Which changes help a small protein hold an aldolase surface? A study of one computed binder

The target is a bacterial 2,4-dihydroxyhept-2-ene-1,7-dioic acid aldolase, or possibly one domain of it: MADLRGARPMQTEATVATQHGALYIKKLCRHFGHKVPVQRADNKARIEFPFGDCRIVVDDNHVHFTMTVAAPDDLSRAEQVVADHFVRMATHDQPQVVWNRSRS
The starting binder, a 66-residue minibinder and the first reference: SSDFSEEEKKALRPIVRDLLRIVKRLQARLEKELPEEAKQIDIGTPQEAVLMARTELENLEDELNQ

Modelled complex:
Amino acid sequence: MADLRGARPMQTEATVATQHGALYIKKLCRHFGHKVPVQRADNKARIEFPFGDCRIVVDDNHVHFTMTVAAPDDLSRAEQVVADHFVRMATHDQPQVVWNRSRS
Amino acid sequence: SSDFSEEEKKALRPIVRDLLRIVKRLQARLEKELPEEAKQIDIGTPQEAVLMARTELENLEDELNQ
């Protein structure tokens, strides 16, 4: 019988391959900073959406998103809001955003 | 674009400033007239389209001031 201790995922992650991550995250943070609290320092950012918390880490070749939502039903919306805005701002290389839920 | 000459930057700065003023006025009007719609953060709404335009102009303004 399956393990009954499994938790419903309220977290999702994406690692996006791009050499322009610092630029894209600057644009993303500027946009959302008009509507929600945003903190950006060094290679990290945090966006506090009504549906949850979005943490971002940028390195030379990747942007790493980690989001935790307030309710499981918000996970799809969280993924769509962030990915749609990011892709529109990612004008140099058209990166793909692939979300992975409950991965650790 | 980051490829503007210094002469082009000088000519474009006041234009971008005026466009930003117009877009900010539109955004404020939408917020006043349609306050529930102004809370939307989903792509595909008029309010998000106006905010996206504002963001792009702000990014361009930064480039022109480099």

The site on the target is built mainly from two helical stretches. One supplies K26, K27, R30, H31, F32, H34 and K35; the other supplies R77, V81, D84, H85, R88 and M89. Beside them lies a greasy patch that includes V36, F49, P50 and F51. Most of the helix residues are basic or can become so, with the target's D84 as the acidic exception. The binder meets this surface with the end of its second helix (A38), a loop (positions 40 to 43) and its third helix (roughly 47 to 62). In the starting model, I41 covers the target's F49 and F51, while D42, E48, E58 and D62 form salt bridges with the target's basic residues.

Structures and outcomes alike are computed: they are presumably reasonable guesses from a structure prediction model, and nothing here is measured. Each mutant is compared with the reference, the best-ranked design so far, and replaces it only by ranking higher.

A mutant carries I43V/N59V, one substitution in the loop and one on helix 3. How does it compare with the reference?
Prediction: it ranks far lower. In the reference, I43 rests against the target's D84, H85 and R88, and N59 hydrogen-bonds to the target's R30. The model finds no dependable placement for the mutant, so there are no new contacts to compare. Valine is smaller than isoleucine and cannot replace asparagine's hydrogen bond, which may contribute, but the pair does not show which substitution matters more.

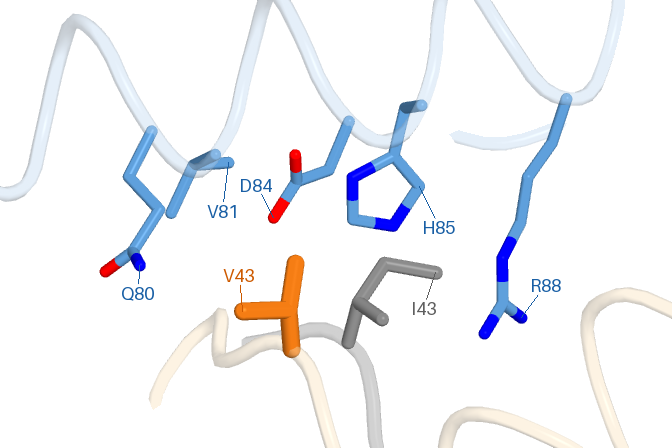
Close-up of I43V near the target's Q80, V81, D84, H85 and R88, with the old side chain gray, the new one orange and the target's residues blue. Here and below, any dashes link polar atoms that lie close in one sampled model; a bond that most other predictions lack is treated as absent in the text.

What happens with D42N/E58R, in the loop and on helix 3?
Prediction: the modelled interface deteriorates severely. D42 forms a salt bridge with the target's R77. E58 does several jobs at once: it touches and pairs with R30, hydrogen-bonds to H34, and its backbone also bonds to R30. The mutant's position on the target is left uncertain. A likely reason is charge, since one acid becomes neutral and another becomes a base facing a basic surface.

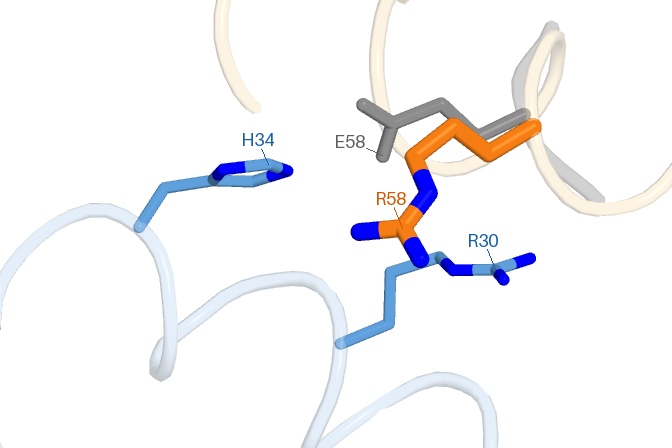
Close-up of E58R, laid onto the earlier design's pose, with the target's R30 and H34.

Three substitutions on helix 3 come together in L51K/N59K/D62N. Does the mutant rank higher or lower?
Prediction: far lower. The reference's L51 lies against the target's H31, H34 and K35, N59 hydrogen-bonds to R30, and D62 makes salt bridges with K26 and R30. No reliable pose emerges for the mutant. Two new positive charges and one lost negative charge plausibly repel this target surface, though the three effects cannot be separated.

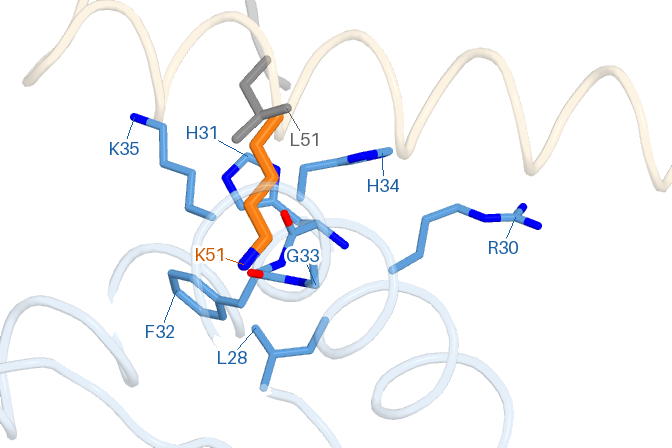
Close-up of L51K, laid onto the earlier design's pose, with target residues including H31, H34 and K35.

D62P is a single substitution near the far end of the binder's contacts on helix 3. What is its effect?
Prediction: the mutant ranks far lower, and here one substitution is responsible. D62 pairs with the target's K26 and R30; proline has no charge to offer them and also fits poorly inside a helix, so either problem may be at work. The model does not settle on a bound arrangement.

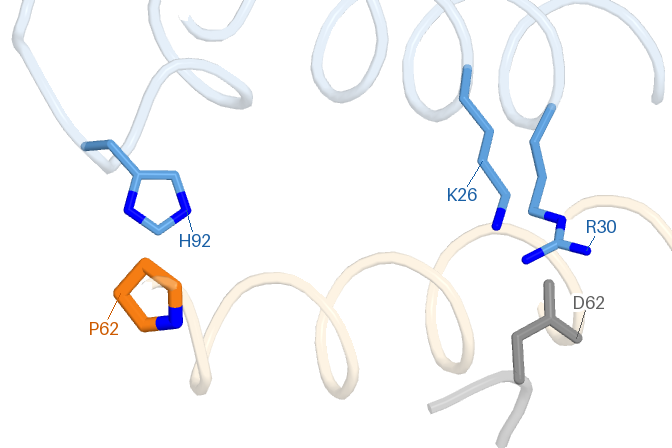
Close-up of D62P, laid onto the earlier design's pose, with the target's K26, R30 and H92.

How does I43Y/E48D, in the loop and on helix 3, change the modelled interface?
Prediction: it improves, and this mutant becomes the reference. Y43 covers the same target residues as I43 did: D84, H85 and R88. D48 keeps the hydrogen bonds to H31 and H85 and now also nestles against H85, but gives up E48's salt bridge with K35. Elsewhere, I41 reaches P50 and the binder's E56 pairs with R88. Tyrosine's larger aromatic surface may help, but the two substitutions share the credit.

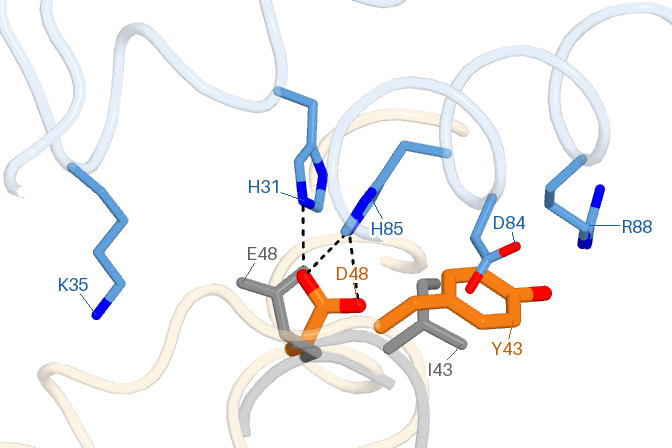
Close-up of I43Y and E48D with the target's H31, K35, D84, H85 and R88.

The loop residue D42 is replaced in D42E. Where does the mutant rank?
Prediction: higher, and it is the new reference. The acid pairs with the target's R77 both before and after, so the contacts do not explain the gain. Glutamate has the same charge on a longer side chain, which perhaps suits R77 better.

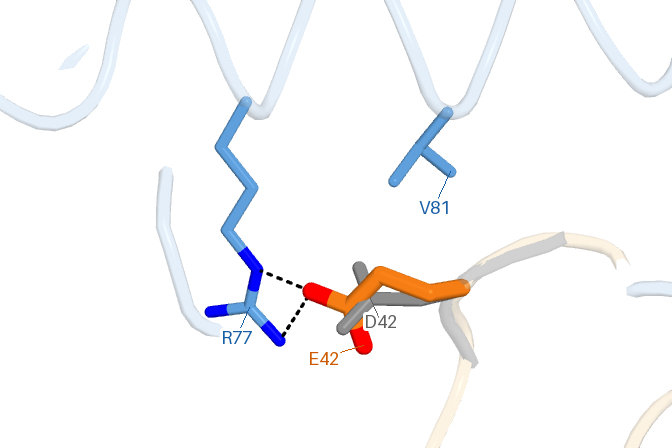
Close-up of D42E with the target's R77 and V81.

What does Q40V/E58D do, with one substitution in the loop and one on helix 3?
Prediction: the modelled interface deteriorates severely. Position 40 keeps its hydrogen bond to the target's K35, which comes from the backbone. At position 58, aspartate still touches R30 and keeps the backbone hydrogen bond, but the salt bridge with R30 and the hydrogen bond to H34 disappear. Aspartate's shorter side chain is a plausible cause, although Q40V may also contribute.

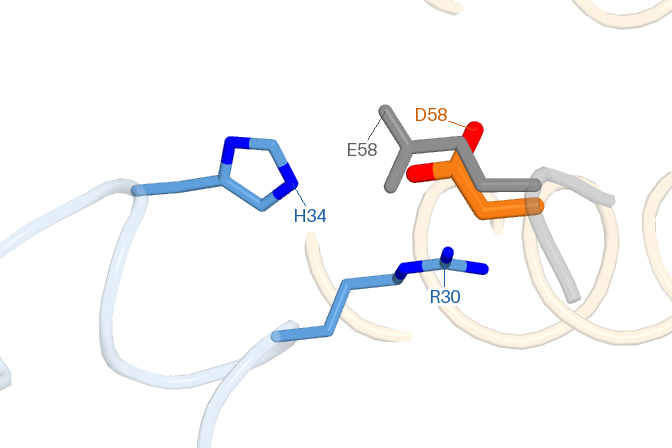
Close-up of E58D with the target's R30 and H34.

M52L/T55N alters two nearby positions on helix 3. What follows?
Prediction: the mutant ranks far lower. M52 touches the target's H31, R88 and M89, whereas L52 keeps only H31. N55 stays against R30 and trades its packing on H31 for a hydrogen bond. Nearby, the binder's R54 leaves H34, and E58 loses both its packing on R30 and its backbone hydrogen bond there. The contacts leucine fails to keep may explain part of this; the pair does not reveal how much.

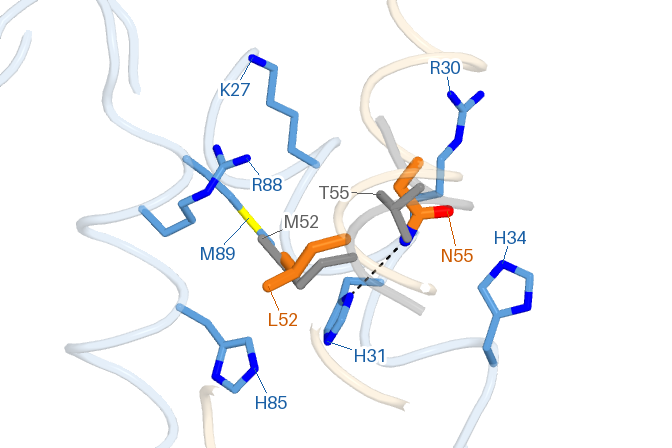
Close-up of T55N and M52L with target residues including R30, H31, R88 and M89.

In Y43F/E56R, the loop tyrosine loses its hydroxyl and a helix 3 acid becomes a base. How does the mutant fare?
Prediction: its rank is about level, so the reference stands. F43 covers the target's D84, H85 and R88 just as Y43 does, which suggests that the ring matters more than the hydroxyl in this model. E56 had a salt bridge with R88; R56 lies against that residue despite the like charge, while M52 loses contact with it. Any cost or benefit appears small or balanced.

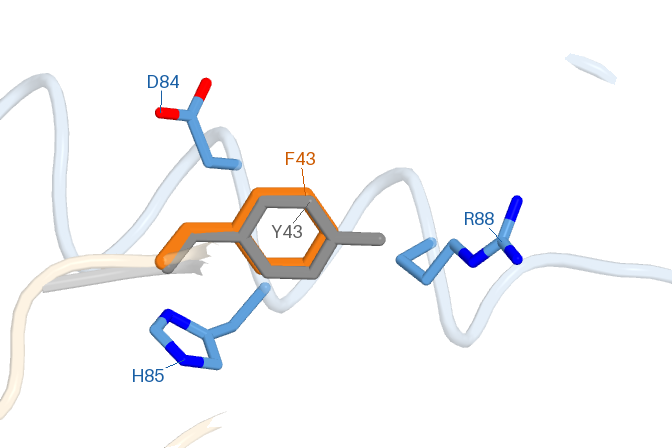
Close-up of Y43F with the target's D84, H85 and R88.

D48E/L51A/E56D changes three helix 3 positions. What is the result?
Prediction: the mutant ranks lower. E48 keeps the hydrogen bonds to the target's H31 and H85 and adds a salt bridge with K35, and D56 still pairs with R88. L51, however, sits snugly against H31, H34 and K35, while A51 only grazes H31 and K35. The loss of leucine's greasy bulk is the likeliest reason, though not an isolated one. A38's backbone bond to K35 and T55's contact with R30 also go.

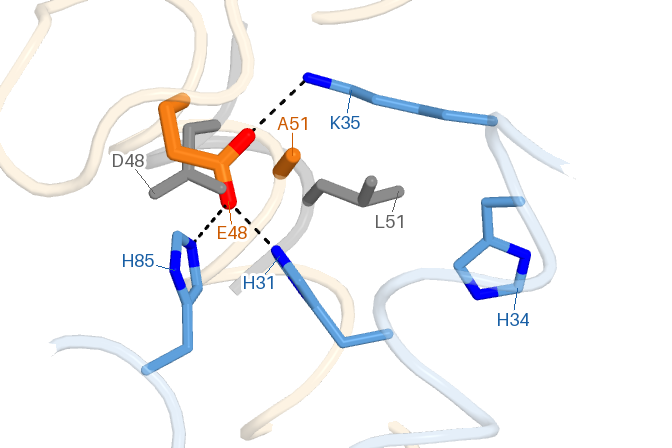
Close-up of D48E and L51A with the target's H31, H34, K35 and H85.

N59V is now the only substitution. Does it raise or lower the rank?
Prediction: it lowers it greatly. N59 hydrogen-bonds to the target's R30, and valine's side chain cannot. The model gives no trustworthy pose for the mutant, so the lost polar contact is a reasonable but unproven explanation. In this reference, at least, the substitution is predicted to be harmful by itself.

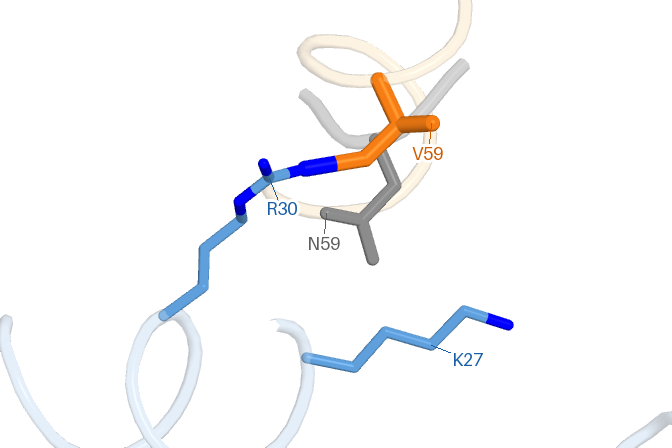
Close-up of N59V with the target's K27 and R30.

Two adjacent loop residues change in Q40R/I41F. How does the modelled interface respond?
Prediction: it improves, and the mutant becomes the reference. R40 keeps the backbone hydrogen bond to the target's K35. I41 touches F49 and F51, while F41 spreads over F32, K35, V36, F49, P50, F51 and V81. A large aromatic side chain suits this mostly greasy patch, which probably outweighs L51's lost contact with H31. Since Q40R comes along, the credit is not wholly settled.

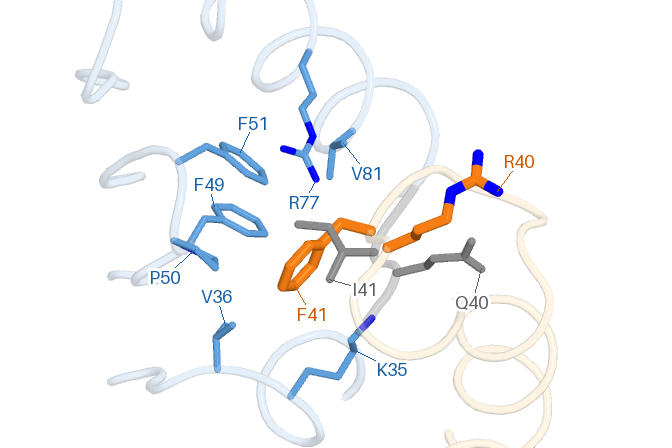
Close-up of I41F and Q40R with target residues including V36, F49, P50, F51 and V81.

E31K/E56F pairs a helix 1 substitution with one on helix 3. What changes?
Prediction: very little; the mutant ranks about the same and the reference stays. Position 31 has no steady contact with the target before or after. E56 loses its salt bridge with the target's R88, and F56 finds no steady partner, but the binder's R54 gains a hydrogen bond to H34. That salt bridge therefore seems dispensable here, or its loss is offset.

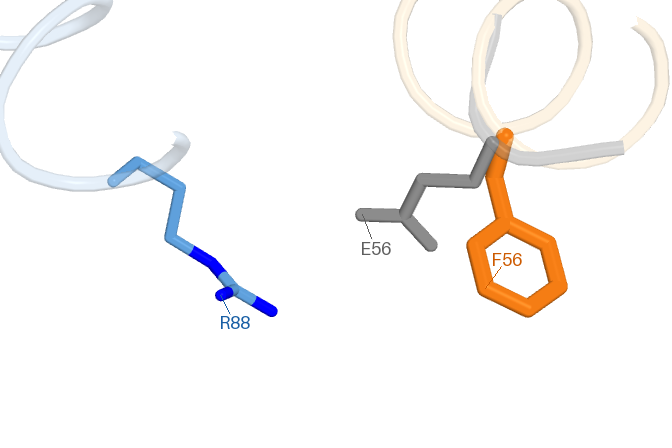
Close-up of E56F with the target's R88.

D48Y/N59Q puts an aromatic ring and a longer amide on helix 3. Where does the mutant rank?
Prediction: far lower. D48 hydrogen-bonds to the target's H31 and H85 and also touches H85, and N59 hydrogen-bonds to R30. The mutant has no pose firm enough to interpret. Replacing a compact acid with a bulky, uncharged ring is a plausible problem beside two histidines, but N59Q may share the blame.

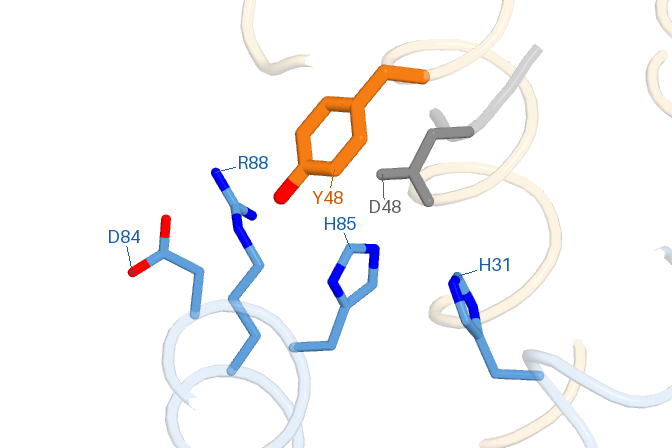
Close-up of D48Y with the target's H31, D84, H85 and R88.

Q47Y/E56F/N59V combines three substitutions on helix 3. What does the model say?
Prediction: the modelled interface improves, and this mutant is the new reference. Y47 stays against the target's K35 but loses Q47's hydrogen bond. F56 gives up the salt bridge with R88 and meets M89, a greasy match. V59 only brushes K27 and R30. Around them, L51 regains H31 and T55 moves from R30 to K27, while M52 loses R88 and E58 loses its backbone bond to R30. N59V alone ranks far lower in an earlier reference, so its effect appears to depend on its surroundings. The trio earns the gain jointly.

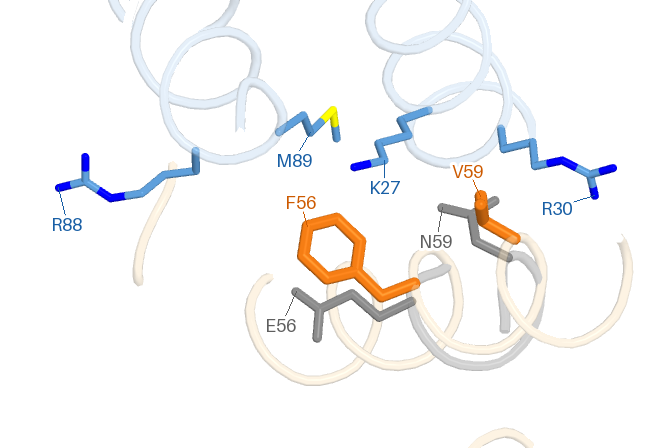
Close-up of N59V and E56F with the target's K27, R30, R88 and M89.

D3E/R29K makes two charge-preserving substitutions, in an N-terminal loop and on helix 1. What is the effect?
Prediction: the mutant ranks about the same, and the reference is kept. Neither position steadily touches the target before or after. D62 adds contact with the target's K26, with no clear benefit. Conserved charge away from the contacts fits this quiet outcome.

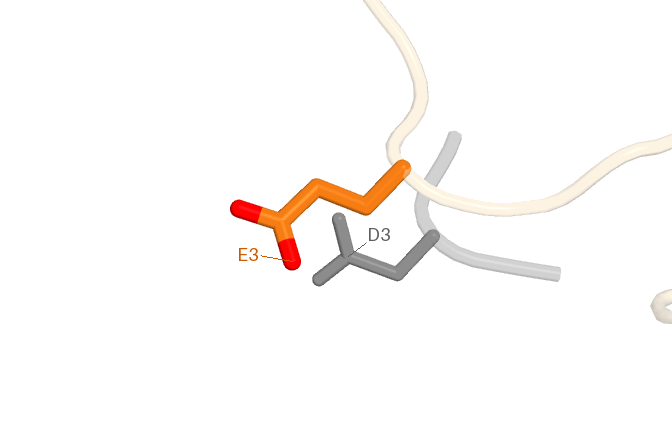
Close-up of D3E, with no target residue close enough to be drawn.

How does A38R/Y43M/Y47Q, which spans helix 2, the loop and helix 3, compare?
Prediction: the modelled interface deteriorates severely. A38 gives a backbone hydrogen bond to the target's K35, Y47 leans on K35, and Y43 covers D84, H85 and R88 and hydrogen-bonds to R88. The mutant's pose is too unsure to read. Losing two aromatic rings may weaken the packing, but the three substitutions cannot be told apart.

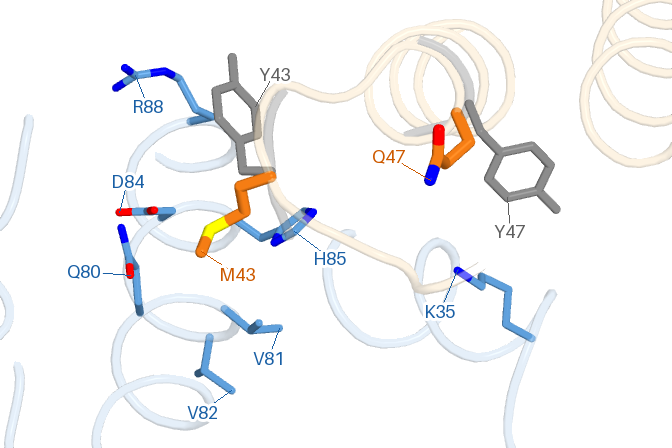
Close-up of Y43M and Y47Q, laid onto the earlier design's pose, with target residues including K35, D84, H85 and R88.

Y43S/E58T replaces a loop tyrosine and a helix 3 glutamate with small, neutral residues. How does the mutant rank?
Prediction: lower, so the reference is unchanged. Y43 covers the target's D84, H85 and R88 and hydrogen-bonds to R88; S43 makes only faint contact with the three. T58 still touches R30 but loses E58's hydrogen bond to H34. M52 picks up R88, which does not make up the difference. Serine is probably too small to cover what tyrosine covers, with E58T a possible second cause.

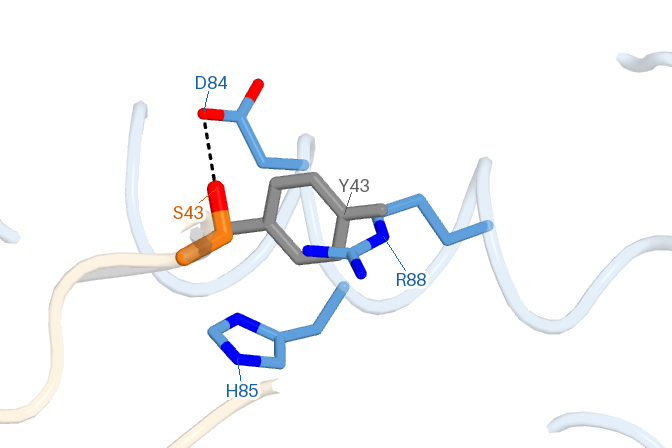
Close-up of Y43S with the target's D84, H85 and R88.

The best-ranked design is therefore the Q47Y/E56F/N59V mutant, which also carries Q40R, I41F, D42E, I43Y and E48D. It ranks far higher than the starting design, and its modelled interface is confident: SSDFSEEEKKALRPIVRDLLRIVKRLQARLEKELPEEAKRFEYGTPYDAVLMARTFLEVLEDELNQ

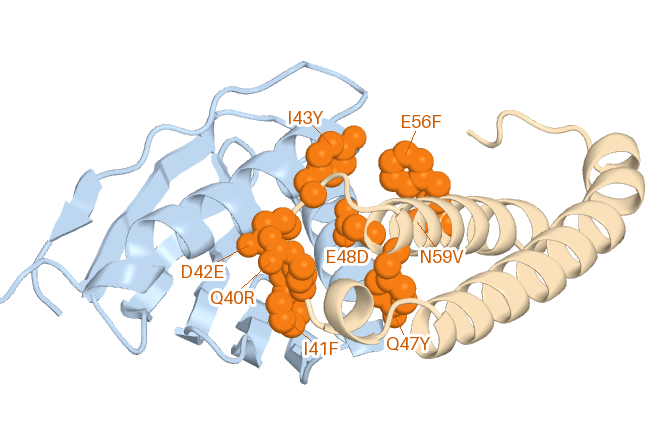
The whole final complex, with the target pale blue, the binder pale orange and the side chains that differ from the start shown as orange spheres.

What does this target want from a binder? The predictions favor a greasy, aromatic loop beside a helix that carries well-placed acids. At position 41, phenylalanine suits the patch around the target's V36, F49, P50 and F51, although it is tried only together with Q40R. Position 43 favors an aromatic ring against D84, H85 and R88: phenylalanine does about as well as tyrosine, while valine, methionine and serine all appear in lower-ranking mutants, always with other substitutions.

Acids answer the basic surface. Glutamate at 42, facing R77, is the clearest case, because D42E is tested alone. Aspartate at 48 serves H31 and H85, glutamate at 58 serves R30 and H34, and aspartate at 62 serves K26 and R30. Replacing D48 or E58 always lowers the rank, but always in company.

On helix 3, leucine at 51 and methionine at 52 supply greasy contact, and threonine at 55 packs beside them; their replacements also rank lower only in combinations. Position 56 is more forgiving, and phenylalanine there can meet M89. Position 59 depends on context: valine is predicted to be harmful alone, yet is present in the best design. The backbone at 38 and 40 can bond to K35, so those contacts do not depend directly on the side chain.

The predictions advise against proline at 62, and they give reason for caution about removing acids or adding bases opposite R30 and its neighbours, and about shrinking the side chains at 43 and 51. E56R, which holds its rank beside R88 in company with Y43F, suggests that the charge rule is a tendency rather than a law.